# Recognizing an Acidic, Aromatic Helical Surface: A Minibinder Case Study

The surface at issue is a patch of packed helices where acidic side chains lie close to exposed aromatic and aliphatic ones. It belongs to an RNA polymerase sigma-70 region 2 domain-containing protein from Thermomonosporaceae, and it is approached by a 94-residue minibinder. The structures and binding effects described here are all predictions; nothing was measured.

Target sequence: MTLEPPPDRELWIRARDGDERAFGELFDRHSRTIYNYCFRRTADWSAAEDLTSVVFMETWRRRAKVRLSTDSLLPWLYGVAANVLNNHRRSLRAASWFGWDVAEVEPVTVRVCEDV

Starting binder: SRKKVLERYQEIESAFEKVFDTGDTSDIDRLRNLVKSIEDVSDDFQNDEIKDLNSFLRMALRPMRNFSVKSRRTRRIIYRIIRRTIRIIFRLLR

A model of the two together, with the target as the first chain:
């Protein structure tokens, strides 16, 4: 009871306010799940690691625009992952995909649903 | 100066590669101080995007408190986060 971890929603509220530790906890909770999702869709462990890193970068960058309707960040993360995977499939190869950065690409205006 | 700032980010990337390769967390506080010093010393960081990227870099470094107990895959994802963040900063500072 006294050691129950806070729900994602509580951590997310803090992360939106710039609490770096709260976002790090969300990363620890979900990075493996997002990796497995990306790996299942690419069958490439190196690409899945890169895509997972992009998912969390995009989630941090856009944190101010997101309100969670549930106690979990995971539905939002899956939405970001789907968009990142779509961009990956459009590139000619995984190496060229690593050139996808804020400065080189118009910020992927991810029209990810703010709620699920 | 801009050149000195870029050298600091290169220093951060190199120091993190050492931590990733060895698992030695003694350099993590040094890495955090290097990132903070960039924010403190350069008017070139007036760009809100670079300030936000530095904050994200600090966020990525915090999970490394228990770096040695994290799986190799998790450590590699953290490394990719740090390297990608630094690459974006380099591009914005050019």
């Amino acid at each position: 009871m006294t050691l129950e971890p806070p729900p994602d929603r509580e951590l997310w509220i803090r992360a939106r306010d710039g609490d770096e530790r709260a976002f790090g906890e969300l990363f620890d909770r979900h990075s493996r799940t997002i990796y497995n999702y990306c790996f299942r869709r690419t069958a490439d462990w190196s690409a899945a690691e890169d895509l997972t890193s992009v998912v969390f970068m995009e989630t941090w960058r856009r944190r101010a625009k997101v309100r969670l309707s549930t106690d979990s960040l995971l539905p939002w993360l899956y939405g970001v992952a789907a968009n990142v995977l779509n961009n990956h499939r459009r590139s000619l190869r995984a190496a060229s995909w690593f050139g996808w950065d804020v400065a080189e690409v118009e910020p992927v205006t991810v029209r990810v649903c703010e709620d699920v | 100066s801009r050149k000195k700032v870029l050298e600091r980010y290169q220093e951060i990337e190199s120091a993190f590669e050492k931590v990733f390769d060895t698992g030695d967390t003694s350099d993590i506080d040094r890495l955090r101080n290097l990132v903070k010093s960039i924010e403190d010393v350069s008017d070139d960081f007036q760009n809100d995007e670079i300030k936000d990227l530095n904050s994200f870099l600090r966020m990525a470094l915090r999970p490394m408190r228990n770096f040695s107990v994290k799986s190799r895959r998790t450590r590699r994802i953290i490394y990719r986060i740090i390297r990608r963040t630094i690459r974006i900063i380099f591009r914005l500072l050019r």

The starting binder covers this surface mainly with helices 3 and 4. On helix 4, Arg73, Arg76 and Arg80 form salt bridges with the target's Glu49, while Ile77, Ile78 and Ile81 pack on its Phe27. On helix 3, Phe56 packs on the target's Phe56, Met57 and Trp60, Asp52 pairs with its Arg63, and Arg58 pairs with its Glu20. Each trial below is compared with the incumbent, the best design up to that point.

## Trial 1: I81M

The mutation I81M outperforms the starting design in silico and becomes the incumbent. Position 81 lies on helix 4, where the original Ile packs on the target's Phe27 and Ser53. Met81 touches the same two residues, so the local contacts do not explain the gain. One possibility is that the longer, unbranched Met side chain settles more easily against this mostly nonpolar spot.

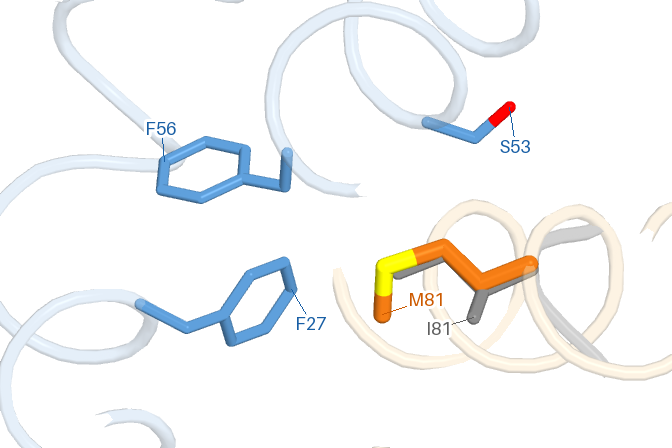
I81M on the binder, with the target's Phe27, Ser53 and Phe56; the old side chain is gray, the new one orange and the target's residues blue. Only one of the repeated predictions is pictured each time, with dashes for its possible hydrogen bonds; the discussion ignores those that don't recur across predictions.

## Trial 2: R80E

With R80E on helix 4, the modelled interaction gets weaker, and the incumbent stays. Arg80 had hydrogen-bonded to the target's Ser46 and formed salt bridges with its Glu49 and Asp50. Glu80 loses all of these and places a negative charge near Asp50. Repulsion between like charges probably accounts for much of the decline.

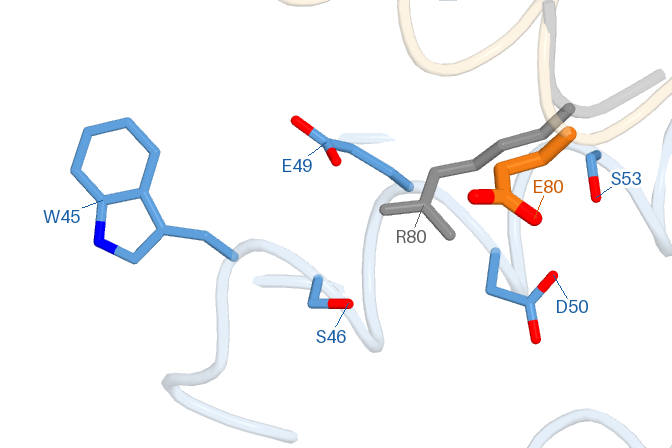
R80E on the binder, with the target's Trp45, Ser46, Glu49, Asp50 and Ser53.

## Trial 3: D52P, R73Y, I88L

This trial combines D52P on helix 3 with R73Y and I88L on helix 4. The result is far inferior by the score, so none of the three is kept. Asp52 gives up its salt bridge with the target's Arg63, and Pro52 makes only slight contact with Trp60 and Arg61. Tyr73 still packs on Tyr35 and adds Arg32, but the bridge from Arg73 to Glu49 is gone. Leu88 packs on Met57 just as Ile88 did. Two lost charge pairs may explain part of the drop, though the pose also shifts and the mutations cannot be separated.

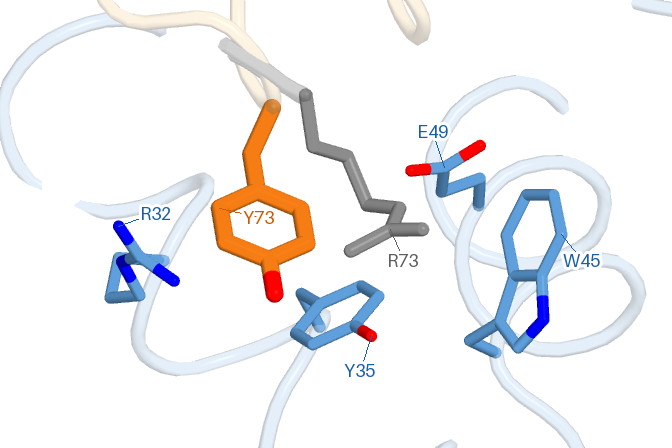
R73Y on the binder, with the target's Arg32, Tyr35, Trp45 and Glu49.

## Trial 4: S55L, M59Y, T85V

S55L and M59Y on helix 3 are tried together with T85V on helix 4. The trio underperforms the incumbent in silico and is dropped. Leu55 keeps its packing on the target's Trp60 but cannot make the hydrogen bond that Ser55 made there. Tyr59 gains contacts, including hydrogen bonds to the backbone of Gly18 and Asp19, and Val85 now packs on Met57. More contact therefore does not bring a better prediction here. The lost polar contact at Trp60 may matter, but the trial cannot assign blame.

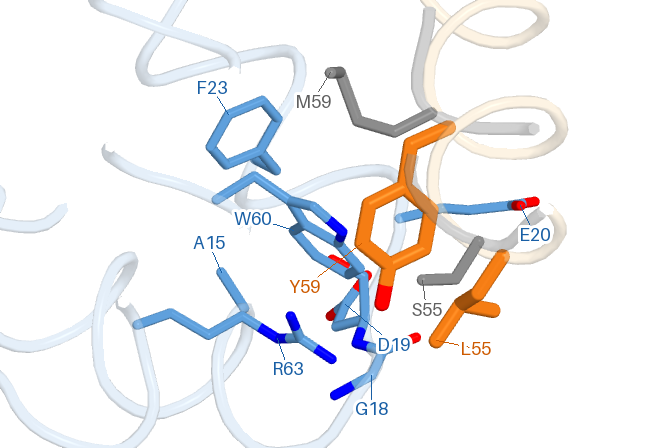
M59Y and S55L on the binder, with the target's Ala15, Gly18, Asp19, Glu20, Phe23, Trp60 and Arg63.

## Trial 5: R76L

R76L, on helix 4, makes the modelled interaction weaker, and the incumbent remains in place. Arg76 packs on the target's Trp45 and Glu49 and forms a salt bridge with Glu49. Leu76 still leans on Glu49 but has no charge to offer it. A nonpolar side chain is likely a poor partner for an acidic one.

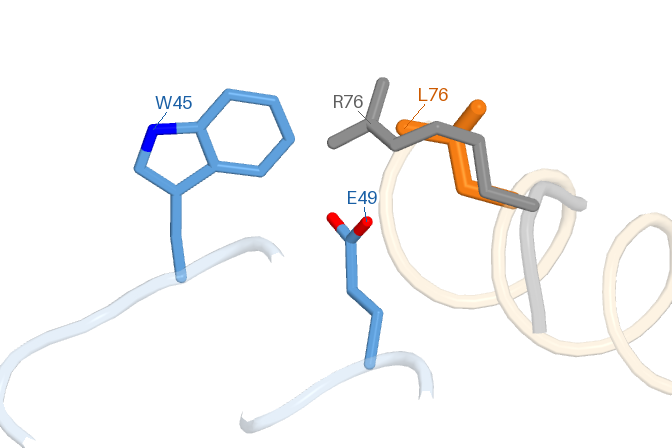
R76L on the binder, with the target's Trp45 and Glu49.

## Trial 6: R62L

R62L, on helix 3, leaves the prediction about level with the incumbent, which is retained. Arg62 packs on the target's Arg21, a neighbor of like charge. Leu62 packs on both Glu20 and Arg21. Relief from that repulsion may be offset by changes elsewhere, since the binder's Asp52 loses its salt bridge with Arg63.

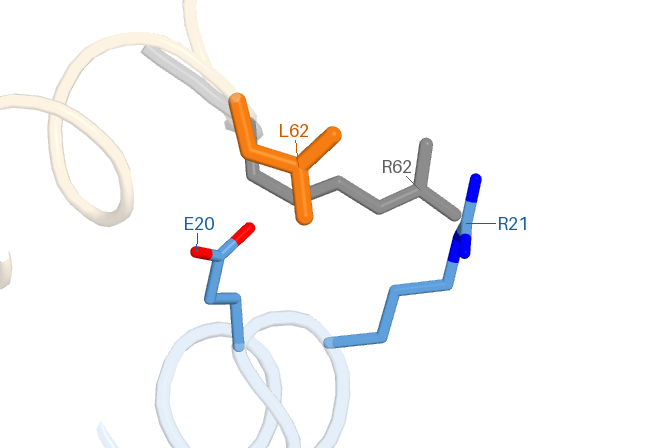
R62L on the binder, with the target's Glu20 and Arg21.

## Trial 7: R58K, I77V, M81I

Here R58K on helix 3 joins I77V and M81I on helix 4, the last undoing the change carried since the first trial. The combination is inferior by the score and is set aside. Lys58 has only slight contact with the target's Glu20, where Arg58 had a salt bridge. Val77 loses contact with Tyr35 but keeps Phe27, Glu49, Thr52 and Ser53, while Ile81 touches the same residues as Met81. The weakened charge pairing at Glu20 is a plausible contributor, not a proven one.

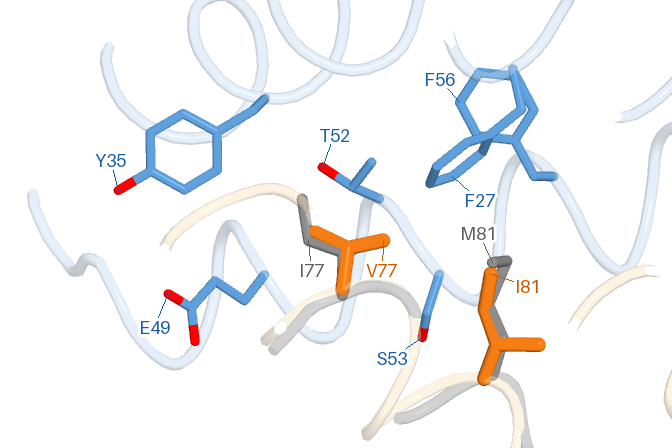
I77V and M81I on the binder, with the target's Phe27, Tyr35, Glu49, Thr52, Ser53 and Phe56.

## Trial 8: S55W

S55W on helix 3 scores roughly on a par with the incumbent, so Ser55 stays. Ser55 both packs on and hydrogen-bonds to the target's Trp60. Trp55 gives up the hydrogen bond, keeps the packing and spreads onto Asp17 and Gly18. The extra aromatic surface perhaps compensates for the lost polar contact without exceeding it.

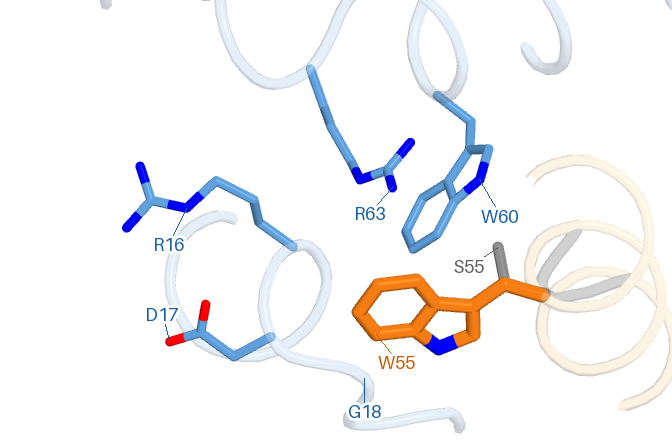
S55W on the binder, with the old binder laid onto the new pose and the target's Arg16, Asp17, Gly18, Trp60 and Arg63.

## Trial 9: D52E, F56I, T74N

D52E and F56I on helix 3 are combined with T74N on helix 4. Together they outperform the incumbent in silico, and all three are carried forward alongside I81M. Glu52 packs on the target's Arg61 in place of Asp52's salt bridge with Arg63. Ile56 keeps Met57 but loses Phe56 and Trp60. Asn74 still packs on Phe27 and adds a hydrogen bond to Ser31, a natural match for a polar side chain that may help. The pose shifts as well, so the gain belongs to the set.

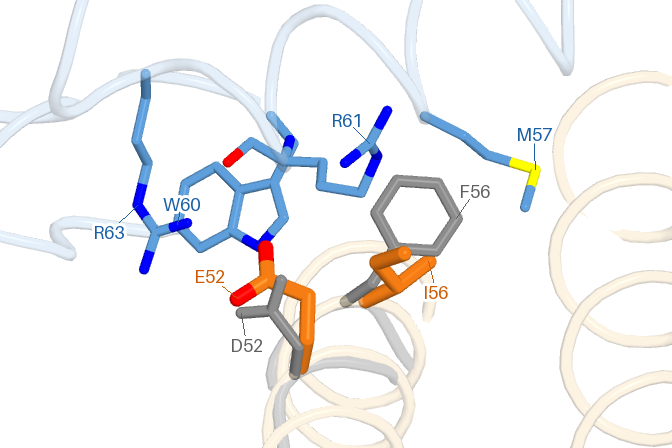
F56I and D52E on the binder, with the old binder laid onto the new pose and the target's Met57, Trp60, Arg61 and Arg63.

## Trial 10: S55L, F67K, R84Y

This set pairs S55L and F67K on helix 3 with R84Y on helix 4. Its modelled interaction is weaker, and the incumbent holds. Leu55 packs on the target's Trp60 but loses the hydrogen bonds made there by Ser55's side chain and backbone. Lys67 finds no steady partner, where Phe67 had only grazed Asp28. Tyr84 packs on Val54, Met57 and Val105, yet the salt bridge from Arg84 to Asp50 disappears. Lost polar and charged pairing may outweigh the added packing, although the pose moves too.

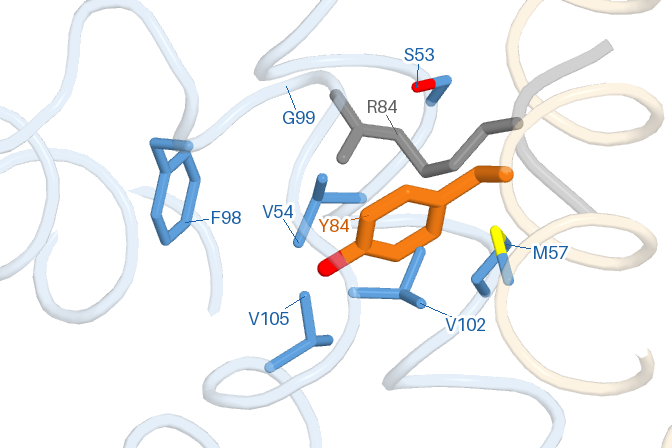
R84Y on the binder, with the target's Ser53, Val54, Met57, Phe98, Gly99, Val102 and Val105.

## Trial 11: N74F

N74F, tested alone on helix 4, underperforms the incumbent in silico and is not kept. Asn74 packs on the target's Phe27 and hydrogen-bonds to Ser31. Phe74 keeps Phe27 and reaches Asp28, but the hydrogen bond is lost. A large nonpolar ring is probably ill suited to a spot edged by a serine and an aspartate.

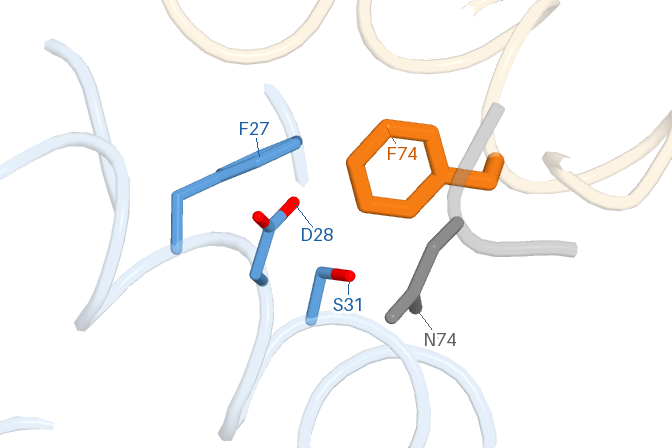
N74F on the binder, with the target's Phe27, Asp28 and Ser31.

## Trial 12: P63M

P63M, on helix 3, is superior by the score and joins the incumbent. Pro63 had packed on the target's Arg21, whereas Met63 packs on Gly24 and Phe27. Exchanging a charged neighbor for an aromatic one likely suits a nonpolar side chain, although the pose shifts too and may share in the effect.

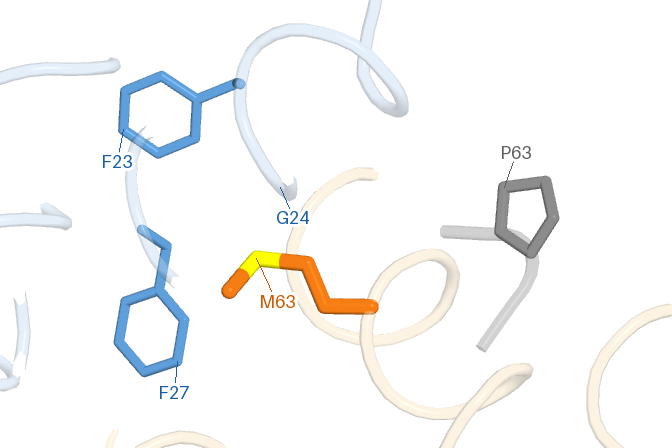
P63M on the binder, with the old binder laid onto the new pose and the target's Phe23, Gly24 and Phe27.

## Trial 13: I56V

I56V on helix 3 produces no real change in the prediction, and Ile56 is retained. Ile56 packs on the target's Met57, Trp60 and Phe98; the smaller Val56 keeps the first two and loses Phe98. Both are branched and nonpolar, which may be why the pocket tolerates either, even with a shift in pose.

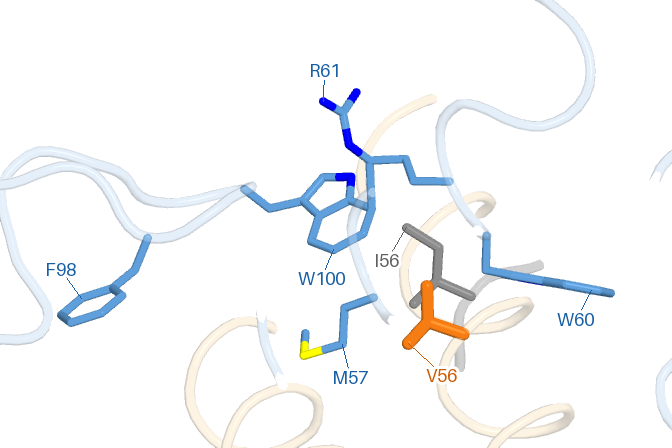
I56V on the binder, with the target's Met57, Trp60, Arg61, Phe98 and Trp100.

## Trial 14: M63L

M63L, also on helix 3, comes out nearly even with the incumbent, and Met63 stays. Leu63 keeps the packing on the target's Phe27 but not on Gly24. Since both side chains are nonpolar and of similar size, contact with Phe27 may be what counts most.

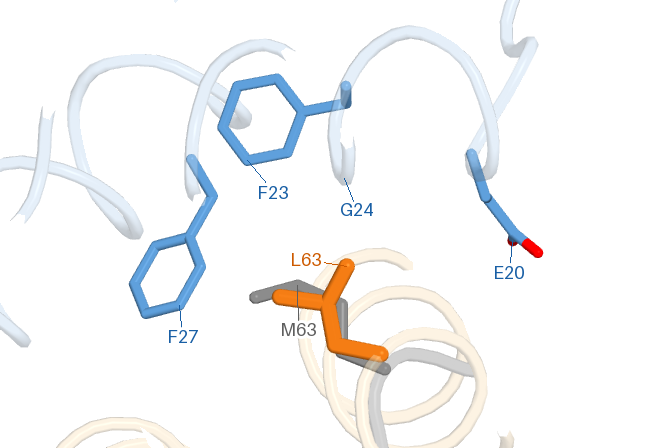
M63L on the binder, with the target's Glu20, Phe23, Gly24 and Phe27.

## Trial 15: R62H, N74T, M81I

R62H on helix 3 is tried with N74T and M81I on helix 4, which restore two of the original residues. By the score the trio is inferior, and the incumbent is unchanged. His62 packs on the target's Glu20 and Arg21. Thr74 keeps Phe27 but loses the hydrogen bond to Ser31, and Ile81 retains Ser53 and Met57 while losing Phe27 and Phe56. Reduced aromatic packing and the missing hydrogen bond could both contribute; their shares are unknown.

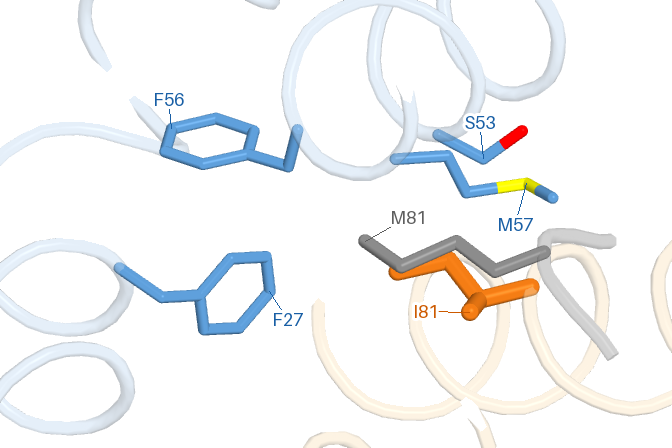
M81I on the binder, with the target's Phe27, Ser53, Phe56 and Met57.

## Trial 16: R32K

R32K, on helix 2, weakens the modelled interaction, so Arg32 is kept. Arg32 forms a salt bridge with the target's Glu20, but Lys32 has no steady contact with the target. The positive charge survives, so charge alone seems insufficient; arginine's larger charged group may pair more readily here. The pose also shifts, and the binder's Lys70 loses its salt bridge with Asp28.

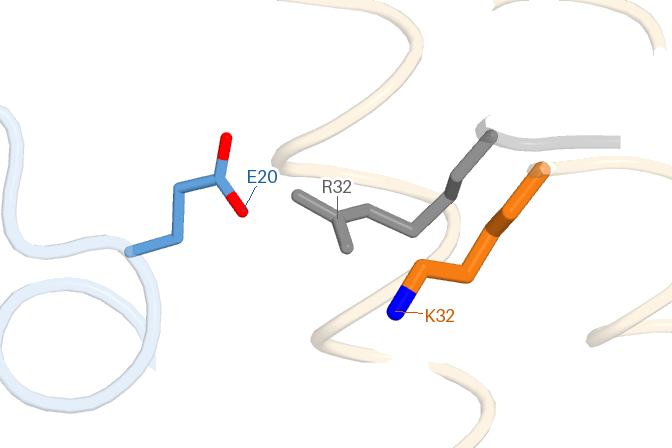
R32K on the binder, with the target's Glu20.

## The best design

The overall best is the incumbent from trial 12, carrying D52E, F56I, P63M, T74N and I81M. It is predicted to be far superior to the starting design, and its modelled interface is confident.

Final binder: SRKKVLERYQEIESAFEKVFDTGDTSDIDRLRNLVKSIEDVSDDFQNDEIKELNSILRMALRMMRNFSVKSRRNRRIIYRMIRRTIRIIFRLLR

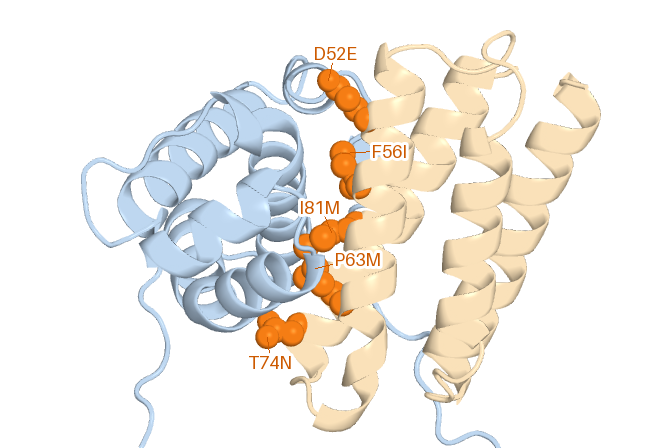
The whole final complex, with the target in pale blue, the binder in pale orange and the side chains that differ from the start as orange spheres.

## What this target wants from a binder

The predictions favor a positively charged face on helix 4 opposite the target's Glu49 and Asp50. Arg76 and Arg80 have the clearest support, since replacing either one alone weakens the prediction. Arg73 and Arg84 fit the same pattern, but were changed only in company. Near Glu20, the predictions favor arginine at position 32 over lysine; Arg58 may follow the same rule, though its lysine variant came with other mutations.

Around Phe27, position 63 suits a flexible nonpolar side chain, with Met and Leu nearly equal and Met ahead of Pro. Met is also favored at 81: it beats Ile alone, and both sets that restore Ile do worse. Position 74 wants a small polar residue that can reach Ser31; Asn is the best supported and Phe alone is worse. Against Met57 and Trp60, position 56 accepts either Ile or Val.

Some positions are permissive or unresolved. Position 55 tolerates Ser or Trp, while Leu appears only in weaker sets. Position 62 accepts Arg or Leu. At 52, Glu belongs to an improved set and Pro to a much weaker one, so an acidic residue facing Arg61 and Arg63 is reasonable but not isolated.

What to avoid is clearest where charge is concerned: negative side chains beside Asp50, and nonpolar replacements for the arginines that face Glu49. Nor should added contacts be taken as a gain in themselves, because several variants that touch more of the target are still predicted to bind less well.